# Side-chain swaps in a minibinder against a Legionella leucine-rich repeat protein

The surface covered by the binder comprised an exposed β-strand edge, a neighbouring helix and their flanking loops on a leucine-rich repeat-containing protein from Legionella pneumophila. The 69-residue minibinder laid its third strand along that edge and its helix against the target's helix. All structures and outcomes described here were predicted computationally, and none was tested by experiment.

Target sequence (possibly a single domain): MITTEILNIKNELIKRINTCSTQSDSRLDLSSLDLDRLSIDGLIETMQKIPKSVTTLNLSDNGLYQLGTEHLAAALTRLPKASPRLI

Starting binder: QRLVRAPIRVGPDGFTPILYFYDEDGRPARRVEFDLSRFRSRSPAAIARARAYAEELGRLVEEALRRRQ

Each trial was made from, and compared with, the baseline, meaning the best design up to that point. Residues belong to the binder unless assigned to the target.

## Trial 1: L19Q/L57F

L19Q/L57F reduced predicted binding and was dropped. In the helix, L57 had rested against target T69, L72, A73 and L76, while L19 in the second strand grazed target L76. The variant could not be placed reliably. Crowding by phenylalanine or a polar glutamine beside the hydrophobic patch may have been responsible.

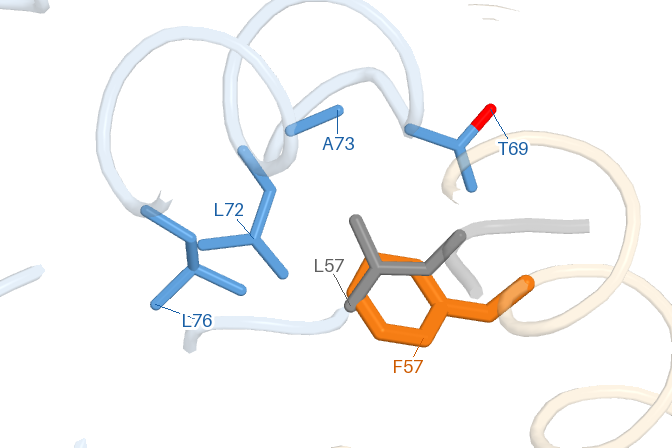
L57F with target T69, L72, A73 and L76, showing the old side chain in gray, the new in orange and target residues in blue. Throughout, dashed lines are the polar contacts of just the one model drawn; the text counts only contacts that most of the models share.

## Trial 2: L19M/D35K

With L19M/D35K, predicted binding was unchanged and the baseline stayed. Methionine made fuller contact with target L76. Loop residue 35 touched target S60 and hydrogen-bonded to the backbone of target D61 with either charge, suggesting that charge mattered little there.

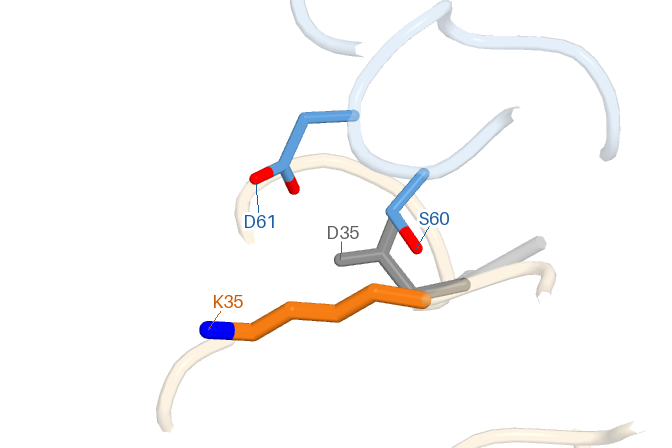
D35K beside target S60 and D61.

## Trial 3: Y53W/A64R

Computed binding went up with Y53W/A64R, and both helix swaps entered the baseline. Y53 had contacted target Y65, G68 and T69; tryptophan lay against target L64, Y65, T69 and L72 and hydrogen-bonded to the Y65 backbone. A64 had reached only target T77, whereas arginine also covered target A73 and A74 and formed a salt bridge with target E70. The larger ring, the charge pairing or both could explain the gain.

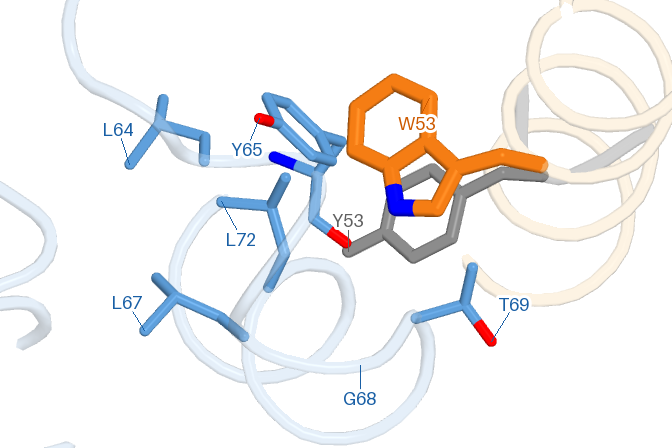
Y53W among target L64, Y65, T69 and L72.

## Trial 4: F39L

F39L left predicted binding about the same and was not retained. Both side chains met target Y65 from this loop position, so an aromatic ring seemed unnecessary.

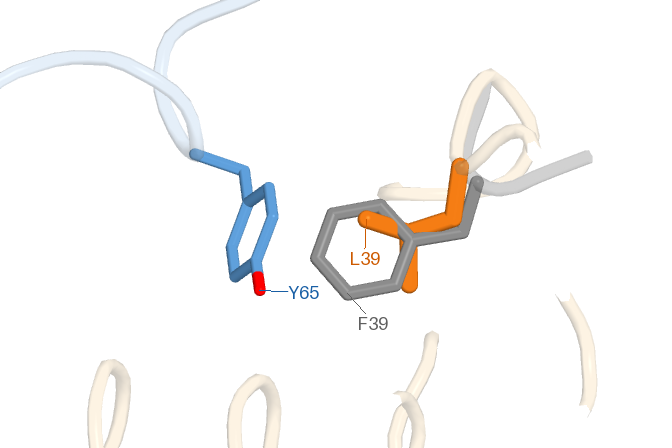
F39L next to target Y65.

## Trial 5: L60A

L60A was expected neither to help nor to hurt, and the baseline stood. Leucine had leaned from the helix onto target T69 and E70, which alanine only brushed. L57 gained contact with target T69, possibly compensating.

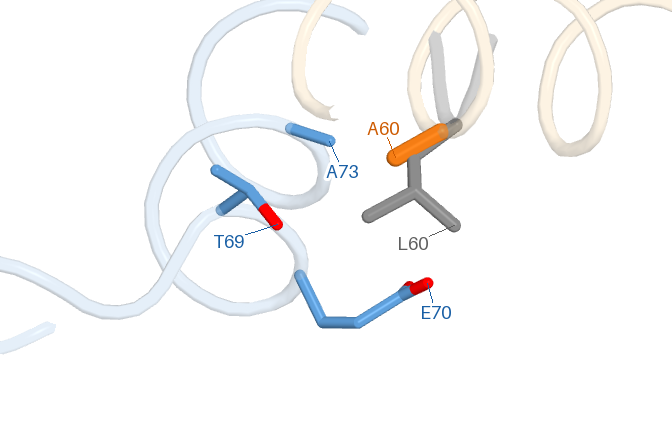
L60A facing target T69, E70 and A73.

## Trial 6: L60I

Computed binding held level with L60I, which was not adopted. Isoleucine preserved the contacts with target T69 and E70 and added target A73. Together with the alanine result, this suggested that hydrophobic bulk at position 60 counted for little.

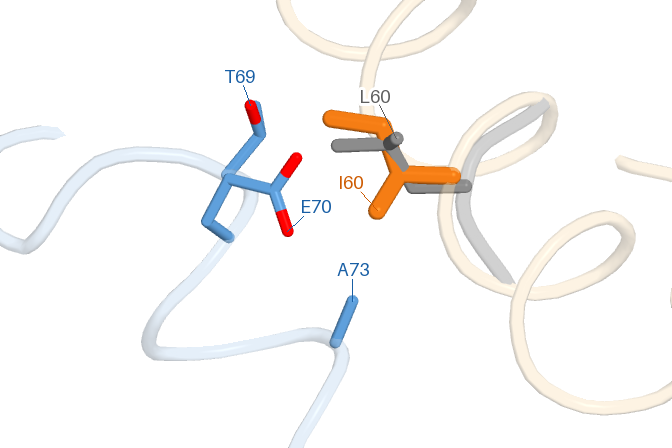
L60I facing target T69, E70 and A73.

## Trial 7: R38K/L57G

Predicted binding was reduced by R38K/L57G, and the pair was discarded. Loop residue R38 had formed salt bridges with target D34 and D61 and touched target N62 and Y65; lysine kept the D34 bridge but merely touched D61. Glycine gave up most of leucine's contact with target L72, A73 and L76, and may also have loosened the helix. Either swap could have contributed.

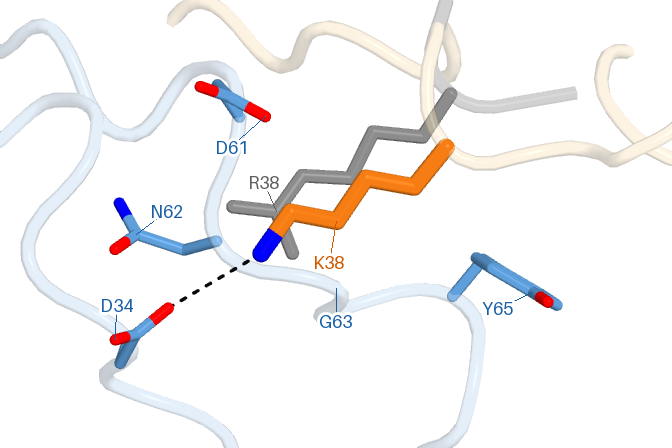
R38K near target D34, D61, N62 and Y65.

## Trial 8: L57R

L57R sharply reduced predicted binding, so leucine remained. No dependable model of the complex emerged. Leucine had sat against target L72, A73 and L76, a nonpolar patch where burying a long, charged side chain would probably be costly.

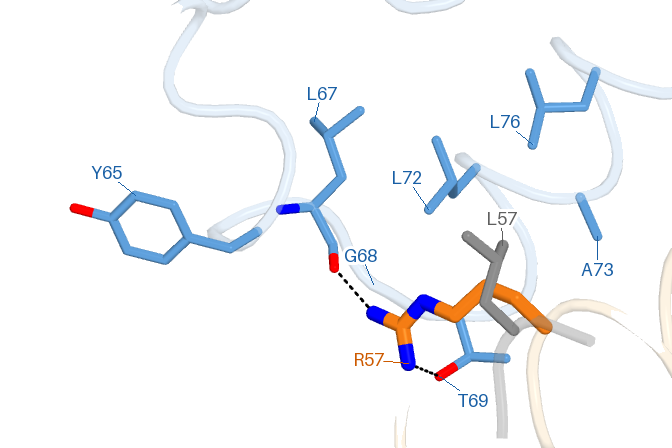
L57R with target T69, L72, A73 and L76.

## Trial 9: R68T

After R68T, predicted binding was unchanged, as was the baseline. Threonine lost arginine's hydrogen bond to the backbone of target T77 and made no lasting contact instead. That bond, at the end of the binder's helix, appeared dispensable.

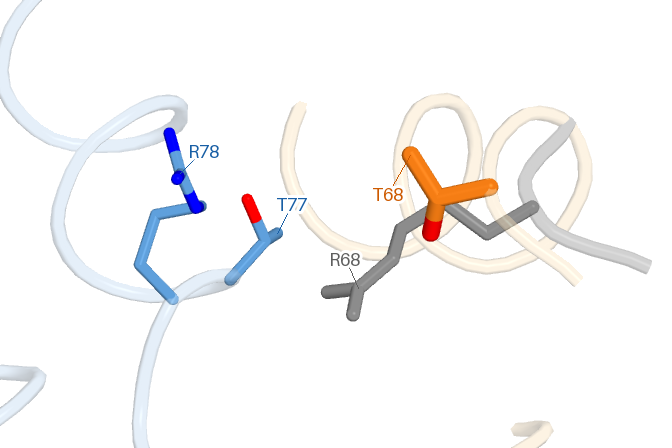
R68T near target T77 and R78.

## Trial 10: F34L/L60R

F34L/L60R improved predicted binding and became the baseline. At loop position 34, leucine kept phenylalanine's contact with target L59 but lost target L64. R60 lay against target T69 and E70, as leucine had. These contacts did not explain the gain, although later models showed a salt bridge from R60 to target E70 that may have contributed.

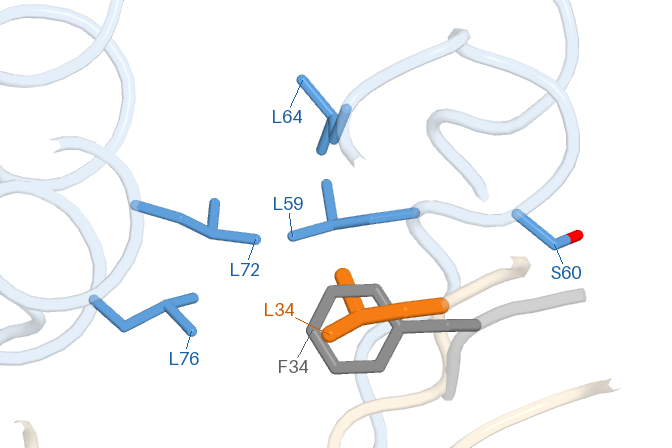
F34L among target L59, L64, L72 and L76.

## Trial 11: R31N/L36M

Computed binding went down with R31N/L36M, and neither swap was kept. Asparagine preserved the third strand's backbone hydrogen bonds to target T55 and L57, while methionine lost the contact that loop residue L36 had made with target Y65. That loss was a plausible cause, but neither swap was tried alone.

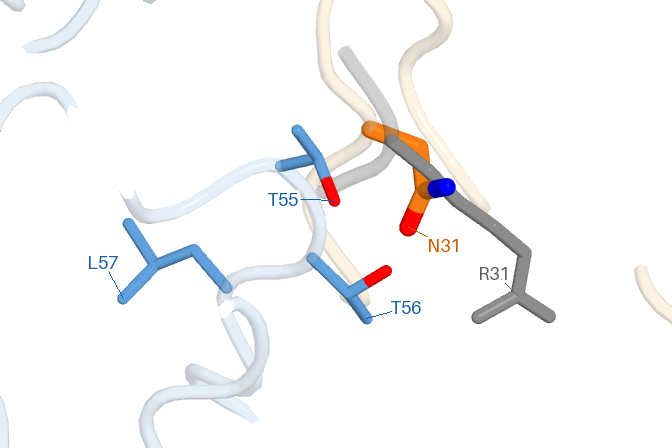
R31N alongside target T55, T56 and L57.

## Trial 12: V32E/R60Y

V32E/R60Y was expected to hurt binding severely and was rejected. The variant had no trustworthy placement. In the third strand, V32 had nestled against target L57 and L59, likely a poor setting for a carboxylate. Replacing arginine beside target T69 and E70 may have added to the penalty.

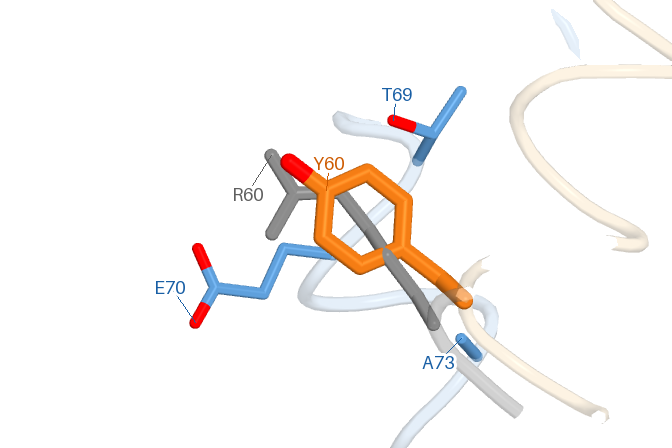
R60Y opposite target T69, E70 and A73.

## Trial 13: E33M/R64M

E33M/R64M lowered computed binding and was set aside. M33 retained the backbone bonds to target L57, L59 and S60, and M64 still covered target A73, A74 and T77, so the contacts gave no clear explanation. Lost charge attraction was possible, since later models paired E33 with target R27 and R64 with target E70.

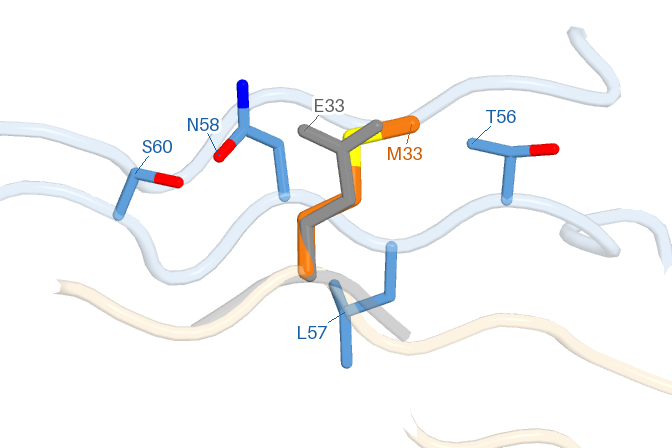
E33M alongside target T56, L57, N58 and S60.

## Trial 14: V61T

Predicted binding fell with V61T, and valine stayed. From the helix, valine had contacted target A73, L76 and T77; threonine only skimmed A73 and T77. Because the two are similar in size and shape, the likely cost was a hydroxyl replacing a methyl in nonpolar surroundings.

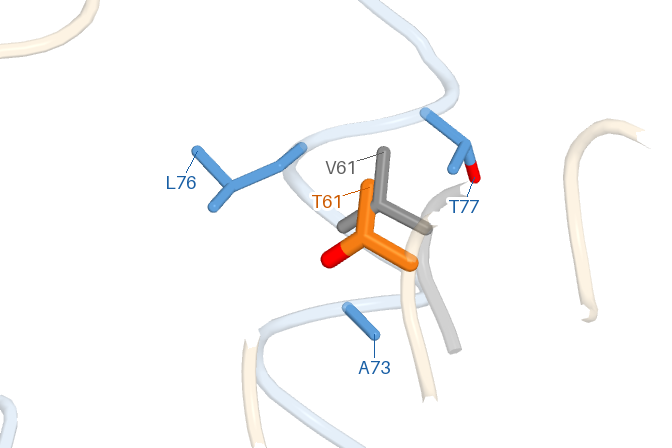
V61T facing target A73, L76 and T77.

## Trial 15: V32W/E33V

With V32W/E33V, predicted binding was reduced and the baseline held. Tryptophan kept contact with target L57 but exchanged target L59 for T56 and L79. V33 lost glutamate's backbone bond to target S60 and its contact with target N58. The bulky ring may have disturbed strand pairing, though removing glutamate could also have mattered.

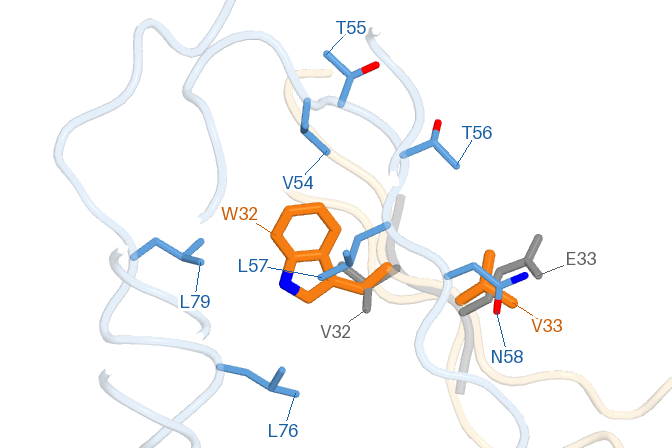
V32W/E33V with target T56, L57, N58 and L79.

## Trial 16: E33M/V61N

Computed binding dropped steeply with E33M/V61N, which was not carried forward. The backbone of residue 33 bonded to target T55 and L57 instead of L57, L59 and S60, indicating a slipped strand. Asparagine lost valine's contact with target L76 and scarcely reached target A73 and T77. This fitted a nonpolar preference at position 61, although E33M may have shared responsibility.

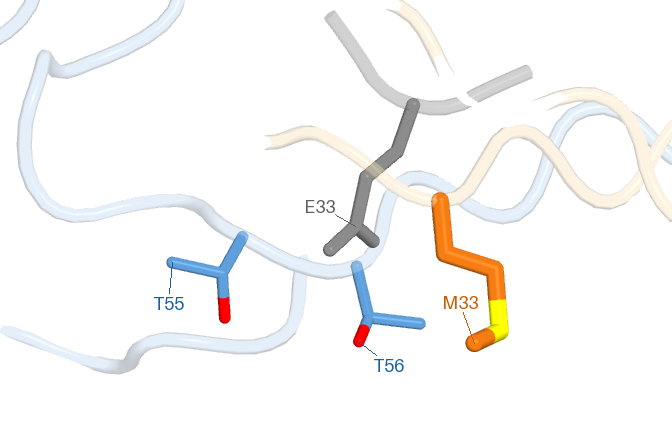
E33M near target T55 and T56, with the old binder superimposed on the new pose.

## Trial 17: R30Y

R30Y greatly improved predicted binding and joined the baseline. In the third strand, arginine had touched target L79 and hydrogen-bonded to the backbones of target V54 and P80. Tyrosine kept the P80 bond and lay against both L79 and P80, while Q1 gained a backbone bond to target A82. An aromatic ring probably suited this leucine and proline surface better than a flexible, charged chain.

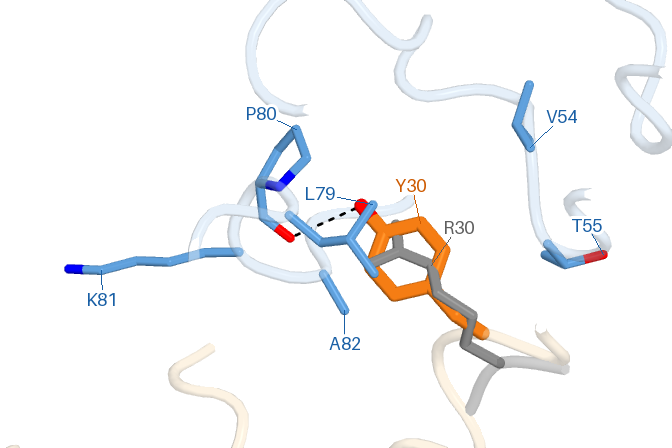
R30Y among target V54, L79, P80 and A82.

## Trial 18: F21K

Predicted binding was much reduced by F21K, and phenylalanine was kept. Its ring had reached from the second strand to target L76 and L79, whereas lysine found no stable partner. Several polar contacts elsewhere also disappeared, suggesting that F21 helped seat the wider interface.

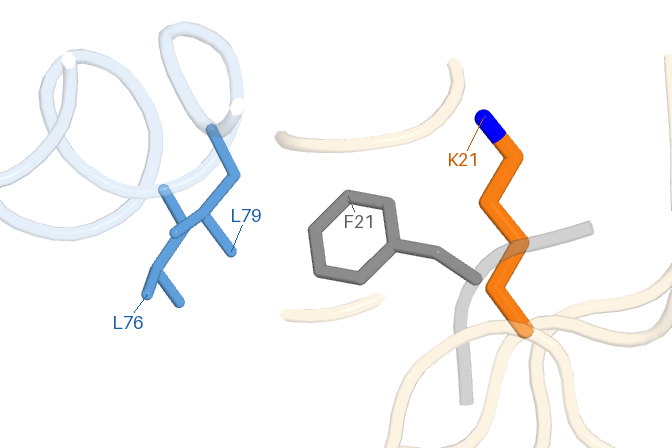
F21K opposite target L76 and L79.

## Trial 19: A46S

A46S made no appreciable difference to predicted binding and was not adopted. Alanine at this helix position had no persistent target contact, and serine only grazed target Y65, consistent with a peripheral site.

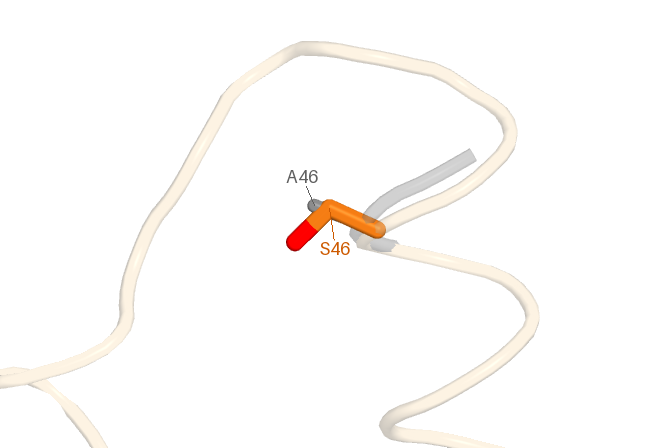
A46S, with no target residue close enough to be drawn.

## The design carrying R30Y/F34L/Y53W/L60R/A64R

The best design was the baseline set in trial 17. Its predicted binding was greatly improved over the start, and its interface was modelled with confidence.

Final binder: QRLVRAPIRVGPDGFTPILYFYDEDGRPAYRVELDLSRFRSRSPAAIARARAWAEELGRRVEERLRRRQ

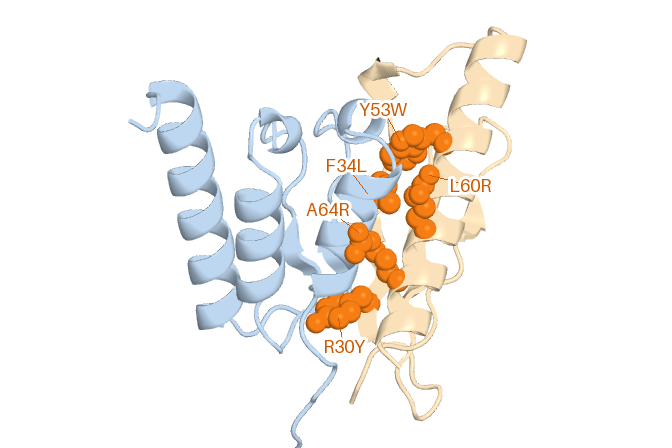
The final complex, with the target pale blue, the binder pale orange and side chains differing from the start as orange spheres.

## What the predictions favored

The predictions favored a strand paired with the target's edge through the backbone of residues 31 and 33, beside a hydrophobic cluster of F21, V32, L57 and V61. That cluster was best served by an aromatic ring at 21 and modest aliphatic side chains elsewhere. Tyrosine at 30, against target L79 and P80, gave the clearest single gain. Tryptophan at 53 with arginine at 64, and leucine at 34 with arginine at 60, were favored as pairs, with both arginines ending up beside target E70.

The clearest things to avoid were positive charge at 21 or 57 and polarity at 61. Paired swaps also argued, less directly, against charge or bulk at 32, large size changes at 57, and replacing E33, L36 or R38. Positions 35, 39, 46 and 68 tolerated the swaps tried.